# Designing a minibinder against a cupin domain protein

The surface that the binder covers is built mostly from loops, with a short helical stretch and a few strand residues alongside. It belongs to a cupin type-2 domain-containing protein and offers both nonpolar side chains and exposed backbone for hydrogen bonding. The structures shown here and every effect on binding are computed, with nothing measured.

Target sequence: MIINPENVPSRTSSIYPAEFQPLVIGRVKQALGNAAGLRNFGVNLVTLAPGSCSALRHWHTKQDEFIYLIQGEVTLVTNAGEQILKPGMMAGFAAGKADGHQLVNHSQALVVYLEVGDRTADDEAYYPDDDLVAKSDAGGNRIFTHQDGALYET

Starting binder, 85 residues: NNFFDNMSEEEIIDFLEKQFKKRVLRLLKRAKEEDDFDEDSLMEAVDLMLEQFELVAEENGVNSKIWKEVKKSMLKFAKEEIKKQ

Computed backbone of the complex, before any changes:
Amino acid sequence: MIINPENVPSRTSSIYPAEFQPLVIGRVKQALGNAAGLRNFGVNLVTLAPGSCSALRHWHTKQDEFIYLIQGEVTLVTNAGEQILKPGMMAGFAAGKADGHQLVNHSQALVVYLEVGDRTADDEAYYPDDDLVAKSDAGGNRIFTHQDGALYET
Amino acid sequence: NNFFDNMSEEEIIDFLEKQFKKRVLRLLKRAKEEDDFDEDSLMEAVDLMLEQFELVAEENGVNSKIWKEVKKSMLKFAKEEIKKQ
């Protein structure tokens, strides 16, 4: 199925607890994979305005992630520090590698990248810089806790 | 539930204005630190920020006429901060 991004609705919302919501304002996602009926992995077109970021810095226990930078210069933050990616560069983040990653638009122009993430069940996400863990409930829904296991207010 | 679902229009606008102002100040700080201060480029960056903030406002039901006035105020803030440098 051919996908024209102009026909795919954009979304600015986030499922993070309220105290983390300010970080992700200005991130726009278009669910390209869902528009094509893909089920086993997500494919999103992501646009970051200046000052916006992809997510809280995180890593996954079971889900791989991959990105392809289409437009602009973005800062990749990992355990190794900050590195600038330029258009045409790619990055892969293997499941189980405890090296949190984040893309931040520190530039004065738009950043656009393609994001691919698998949907392997029973995944957990860990956030090295934040008191936050993401887990799956019995129904497969994402739930957020403090690192000690206490739930966040919904 | 969307983070904004329990906010009034006024609360949404206040939150967006606060976040916009913080981002303008961070943008200017970083531009100064990197010796990358160009007024035209910084105003373009501000316009890009406002375009994405406008999408958030629209998705959450902020009245377009009210948003136009908010946007003018936010642009005025950014222009004044840029000129202070």
């Amino acid at each position: 199925m051919i996908i024209n991004p102009e026909n795919v609705p954009s979304r600015t919302s986030s499922i993070y607890p309220a105290e983390f919501q300010p970080l992700v304002i200005g991130r726009v996602k278009q669910a390209l994979g869902n528009a094509a009926g893909l089920r086993n992995f997500g494919v999103n077109l992501v646009t970051l305005a200046p000052g916006s970021c992809s997510a809280l810095r995180h890593w996954h226990t079971k889900q791989d992630e991959f990105i392809y930078l289409i437009q602009g210069e973005v800062t990749l933050v990992t355990n190794a520090g900050e590195q600038i990616l330029k258009p045409g560069m790619m990055a892969g983040f293997a499941a189980g590698k405890a090296d949190g990653h984040q893309l931040v638009n520190h530039s004065q122009a738009l950043v656009v990248y393609l994001e691919v993430g698998d949907r392997t069940a029973d995944d957990e996400a860990y956030y090295p810089d934040d008191d936050l863990v993401a887990k799956s409930d019995a129904g497969g829904n994402r739930i957020f806790t403090h690192q000690d296991g206490a739930l966040y207010e919904t | 539930n969307n983070f904004f679902d329990n906010m009034s229009e006024e609360e949404i606008i206040d939150f967006l204005e606060k976040q916009f102002k913080k981002r303008v100040l961070r943008l200017l700080k970083r531009a100064k630190e990197e010796d990358d201060f160009d007024e035209d480029s910084l105003m373009e960056a501000v316009d890009l920020m406002l375009e994405q903030f406008e999408l958030v406002a629209e998705e959450n039901g902020v009245n377009s006429k009210i948003w136009k006035e908010v946007k003018k105020s936010m642009l005025k803030f950014a222009k004044e901060e840029i000129k202070k440098q």

The binder meets the target mainly through two helices. Helix 1 runs past target P22, I25, S52 and H106, while helix 2 lies across target T12, V28, P50 and Q108 to L110. Replacements always refer to the binder. Each mutant is made from the incumbent, the best design so far, and compared with it.

## 1. What does F3Y do?

F3Y is predicted to weaken binding, so the starting design remains the incumbent. In the binder's N-terminal loop, tyrosine rests against target A18 and Q21 just as phenylalanine does. Its added hydroxyl finds no hydrogen-bond partner on the target, but the contacts leave the decline unexplained.

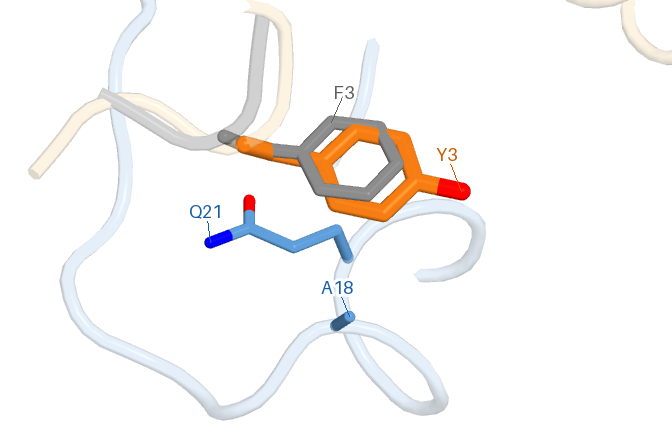
F3Y beside target A18 and Q21, with the old side chain gray, the new one orange and target residues blue. Here and below, any dashes link polar atoms that lie close in one sampled model; some don't hold up in repeat predictions, and the text doesn't count them.

## 2. How do L16I, M49F and Q52L fare together?

Their predicted effect is negative. In helix 2, binder Q52 touches target G26, V28 and A49 and hydrogen-bonds to the A49 backbone, whereas leucine keeps only G26. Phenylalanine at 49 stays on target P50, and isoleucine at 16 loses a marginal contact with target I25. The thinner packing at 52 is a plausible cause, though it is not tested alone.

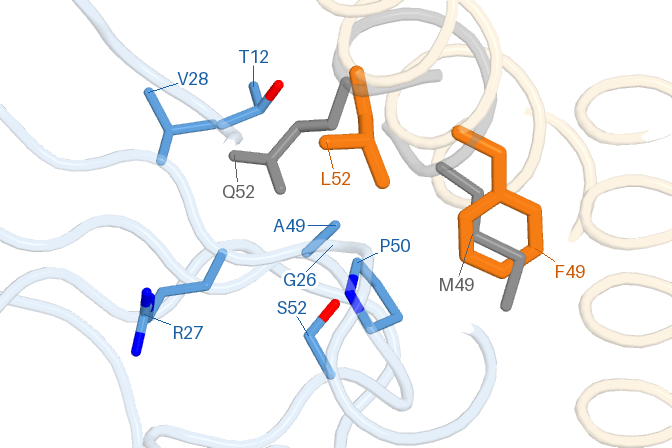
Q52L and M49F near target G26, V28, A49 and P50.

## 3. What follows from M49I with L55K?

The pair is predicted to strengthen binding, and both replacements enter the incumbent. Isoleucine keeps the helix 2 contact with target P50, while lysine, whose stem is nonpolar, takes over leucine's contact with target V28.

Binder R23 trades a hydrogen bond to the target P22 backbone for one to P50, and binder R30 gains one to the target H106 backbone. Similar shifts occur in mutant 2, so they cannot by themselves explain the gain.

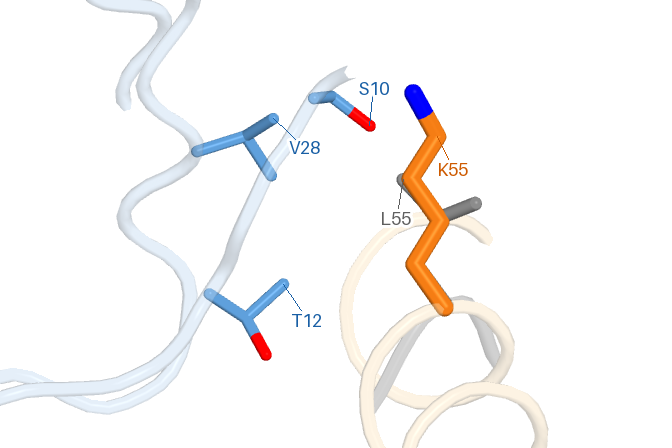
L55K near target S10, T12 and V28.

## 4. What happens with L42M, A45L and E59W?

The predicted effect is strongly negative, and the mutant cannot be placed reliably on the target. In the incumbent's helix 2, L42 touches target Q108, A45 sits against target P50 and Q108, and E59 hydrogen-bonds to target T12. Leucine might crowd the space that alanine fills, and tryptophan cannot accept hydrogen bonds as glutamate does. Without a trustworthy structure, both ideas remain guesses.

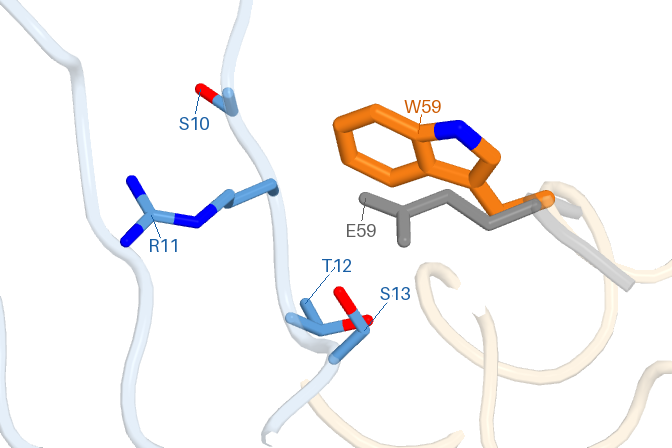
E59W near target S10, R11, T12 and S13.

## 5. What is the effect of R23L?

Binding is predicted to weaken sharply. From helix 1, arginine hydrogen-bonds to target S52 and to the backbone of target I25 and P50. Leucine retains the contact with target G51, but its side chain cannot form these bonds, and binder R30 also loses its bonds to target H106. A new bond from binder R26 to the target G51 backbone apparently cannot compensate.

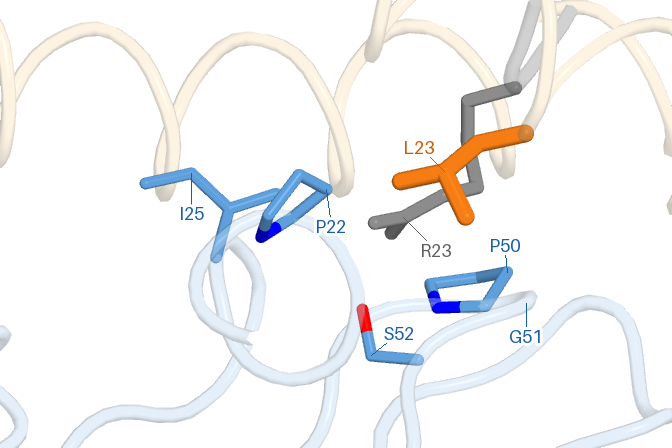
R23L among target I25, P50, G51 and S52.

## 6. How does R23L fare alongside E59N?

This mutant is also predicted to weaken binding, though less severely. Leucine again forfeits the arginine's hydrogen bonds. Asparagine at 59 gives up packing against target R11 and T12, but still hydrogen-bonds to T12 and adds a bond to the target S10 backbone. E59N seems to soften the loss, although it is never tried with R23 intact.

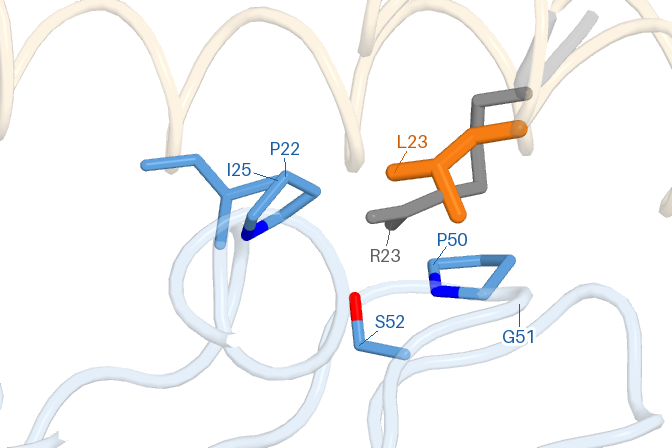
R23L, from the mutant that includes E59N, near target I25, P50, G51 and S52.

## 7. What do F3Y, Q52I and A57G do together?

The predicted effect is positive, and all three are carried forward. Isoleucine at 52 covers target G26, V28 and A49, the same patch as glutamine, and a branched nonpolar side chain may suit it better. Tyrosine stays on target A18 and Q21, and position 57 has no lasting target contact before or after. Binder Q19 and V56 also gain contact with target I25. No single replacement can take the credit.

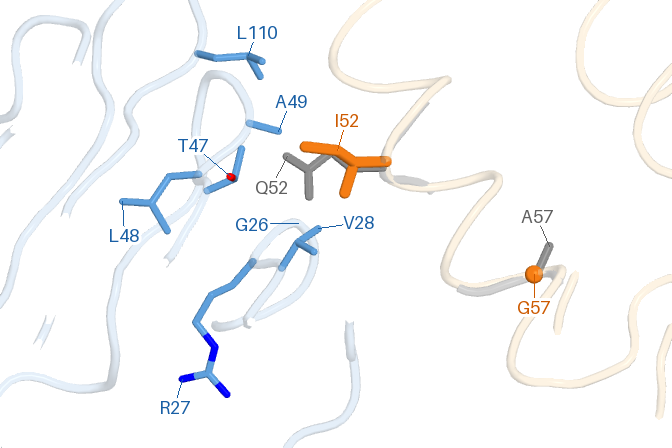
Q52I and A57G, with target G26, V28 and A49 among the residues drawn.

## 8. What comes of Y3F with L42V?

Predicted binding is essentially unchanged, and the incumbent stays. Either aromatic ring at 3 lies against target A18 and Q21, while the shorter valine at 42 only grazes target Q108. Unless the two effects cancel, neither the hydroxyl nor leucine's extra reach matters much here.

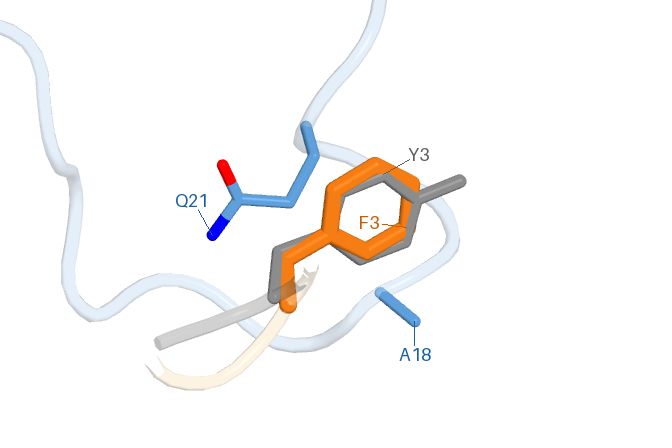
Y3F beside target A18 and Q21.

## 9. What does R30A do?

R30A is predicted to weaken binding. Arginine extends from helix 1 to lie against target H106 and hydrogen-bond to its backbone, and alanine is too short to do either. Binder L42 also loses contact with target Q108, suggesting that R30 helps hold this edge of the interface.

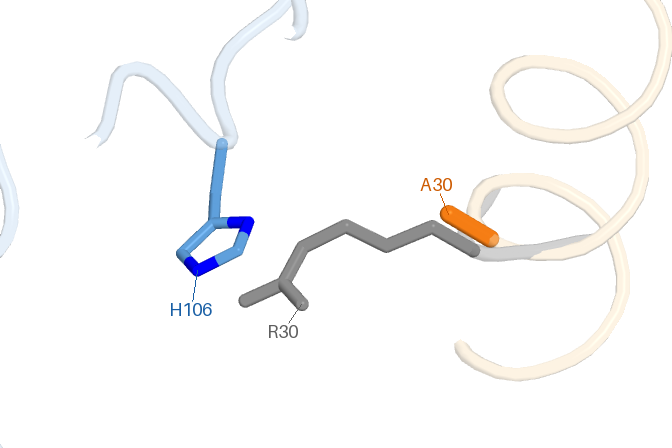
R30A opposite target H106.

## 10. How do K21R, R30Y and I49Q perform?

Together they have a large negative predicted effect. Tyrosine at 30 still touches target H106 but lacks arginine's backbone hydrogen bond. Glutamine at 49 keeps contact with target P50 and bonds to its backbone, while binder R23 loses its own bond there, perhaps through competition. Position 21 stays off the target. The blame cannot be divided among the three.

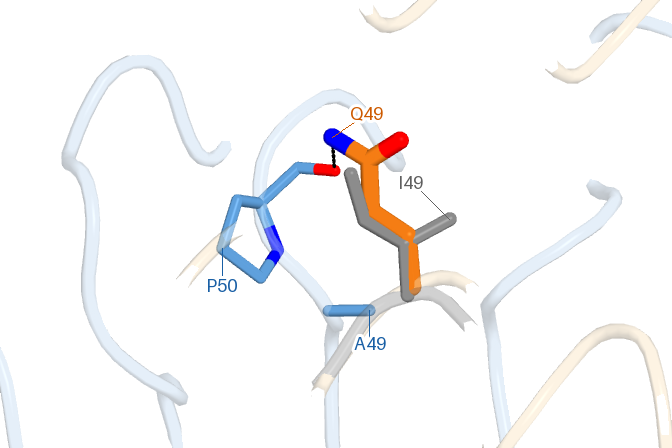
I49Q beside target A49 and P50.

## 11. What happens with Y3W and L48M?

The predicted effect is negative, although both positions keep their partners. Tryptophan lies on target A18 and Q21, and methionine in helix 2 touches target P50, A109 and L110. A bulkier ring or a more flexible chain may fit less well, but the contacts do not reveal the cause.

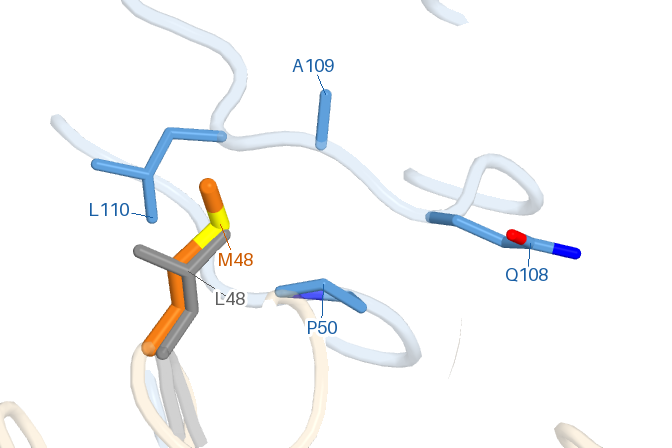
L48M against target P50, Q108, A109 and L110.

## 12. What follows from F15M with E17K?

These helix 1 replacements are predicted to weaken binding. Phenylalanine at 15 rests on target P22, whereas methionine touches target I25 instead, and binder Q19 and V56 lose their contacts with I25. Aromatic rings pack well on proline, so losing that pairing may matter. The charge reversal at 17 makes no lasting target contact but could also contribute.

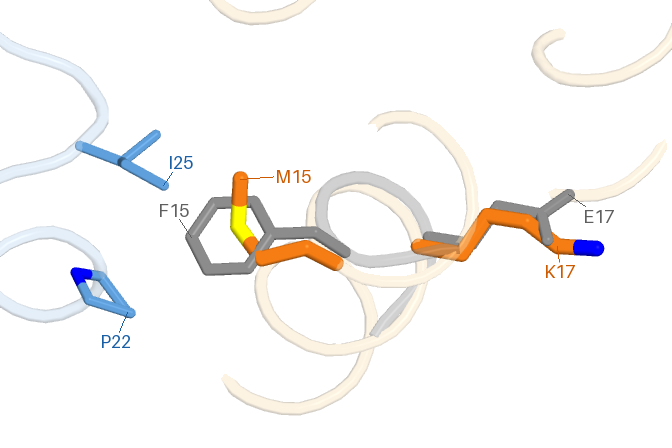
F15M and E17K, with target P22 and I25.

## 13. What do R23L, L27M and R30D do together?

A steep fall in binding is predicted. Leucine at 23 touches target G51 and S52 without any of arginine's hydrogen bonds. Methionine at 27 reaches target P50, where the original leucine only brushes target S107 and Q108. Aspartate at 30 hydrogen-bonds to target H106, though no longer to its backbone. Given mutant 5, R23L alone could account for the drop.

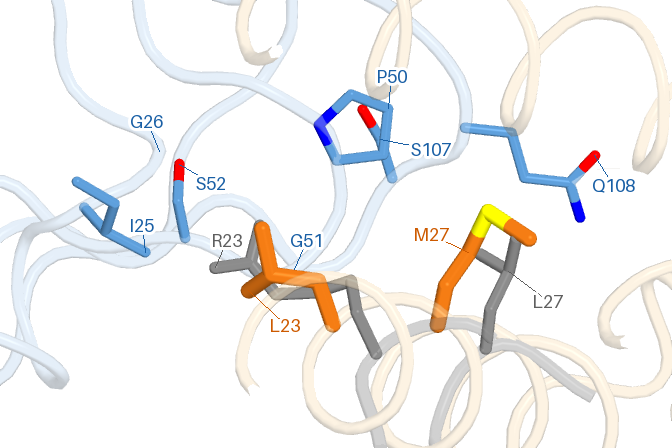
R23L and L27M near target I25, P50, G51, S52 and Q108.

## 14. What is the effect of F15W?

F15W is predicted to strengthen binding and joins the incumbent. Phenylalanine touches only target P22, while tryptophan spans target Q21, P22 and I25. The broader ring probably buries more of this largely nonpolar patch. Elsewhere, binder D36 regains a backbone hydrogen bond to target Q108, and binder R30 loses its bond to the target H106 backbone.

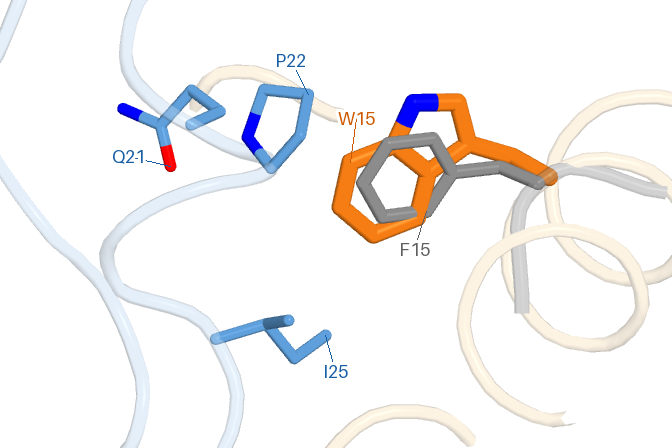
F15W against target Q21, P22 and I25.

## 15. How does W15Q fare?

Its predicted effect is strongly negative. The smaller, polar glutamine holds none of tryptophan's contacts with target Q21, P22 and I25. The binder's N-terminal loop gains backbone hydrogen bonds to target Q21, but these seem a poor substitute for a ring covering the patch.

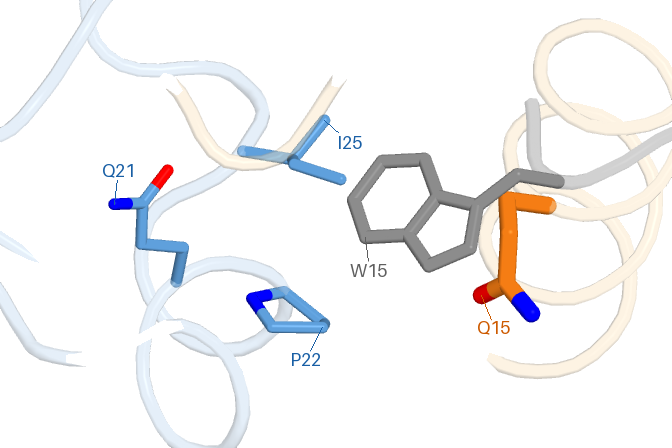
W15Q near target Q21, P22 and I25.

## 16. What comes of N1S with I12K?

Binding is predicted to weaken. Serine at the binder's N-terminus picks up a contact with target T154 that asparagine lacks. Binder position 12 has no lasting target contact as either residue. Swapping its nonpolar side chain for a charged one might disturb the packing of helix 1, but the interface offers no clear explanation.

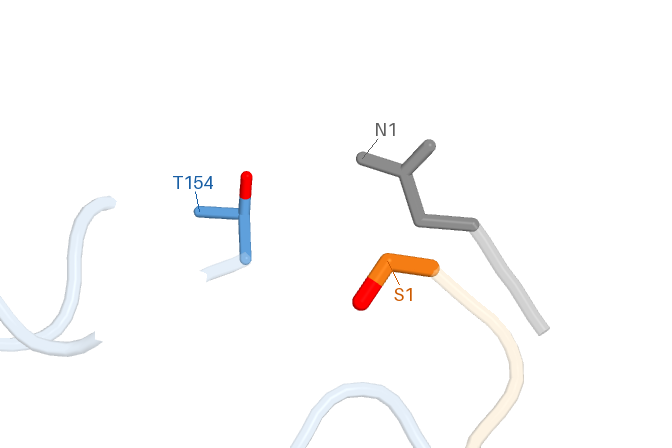
N1S beside target T154.

## 17. What happens when N1S is paired with R26I?

The predicted effect is neutral, so neither replacement is kept. Neither position holds a contact with the target before or after, which fits the outcome. The serine's contact with target T154 does not recur. This result points tentatively to I12K as the trouble in mutant 16.

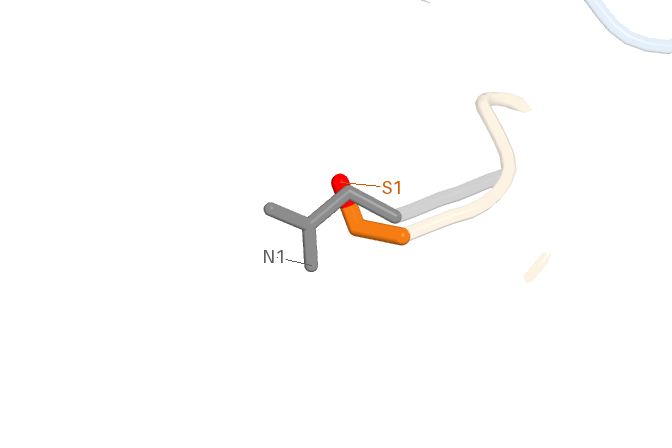
N1S, with no target residue close enough to be drawn.

## 18. What do W15E and L25N do together?

They are predicted to weaken binding greatly. Glutamate only grazes target P22, leaving tryptophan's patch uncovered, and its charge suits proline and isoleucine poorly. Binder position 25 stays off the target, though asparagine there could destabilize helix 1. The resemblance to W15Q suggests that losing the ring is the main cause.

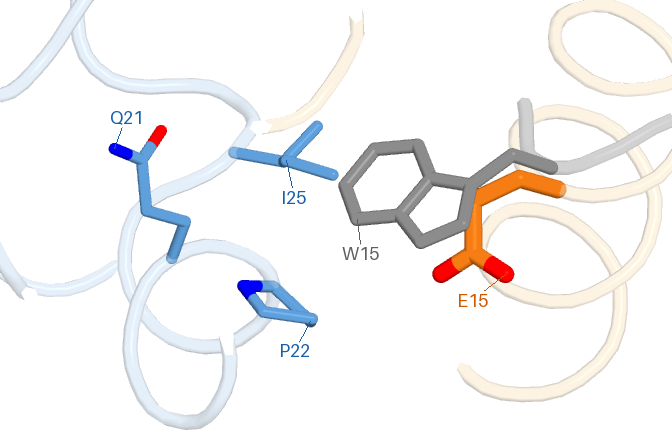
W15E near target Q21, P22 and I25.

## What this target wants from a binder

The best design is mutant 14, carrying F3Y, F15W, M49I, Q52I, L55K and A57G. It is predicted to bind far better than the start, and its interface is modelled with confidence.

Final binder: NNYFDNMSEEEIIDWLEKQFKKRVLRLLKRAKEEDDFDEDSLMEAVDLILEIFEKVGEENGVNSKIWKEVKKSMLKFAKEEIKKQ

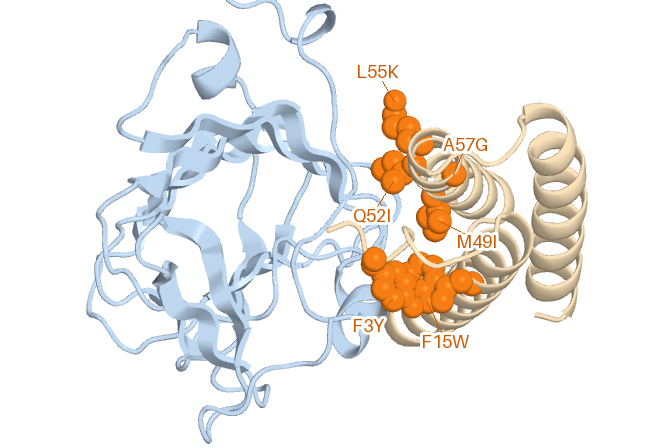
The final complex, with the target pale blue, the binder pale orange and side chains that differ from the start as orange spheres.

On helix 1, the predictions favor a large aromatic at 15, with tryptophan covering target Q21, P22 and I25. They favor arginine at 23, hydrogen-bonding to target S52 and the nearby backbone, and arginine at 30, reaching target H106. These three positions have the clearest support, from single replacements.

On helix 2, they favor compact nonpolar side chains: A45, L48 and I49 around target P50, and I52 over target G26, V28 and A49. Position 59 appears to want a polar partner for target T12. This evidence comes from combined replacements and is less certain. In the N-terminal loop, phenylalanine or tyrosine at 3 can serve against target A18 and Q21.

The predictions argue against glutamine or glutamate at 15, leucine at 23 and alanine at 30. More tentatively, they discourage extra bulk at 45 and 59, and a polar residue at 49 that might compete with binder R23 for the target backbone.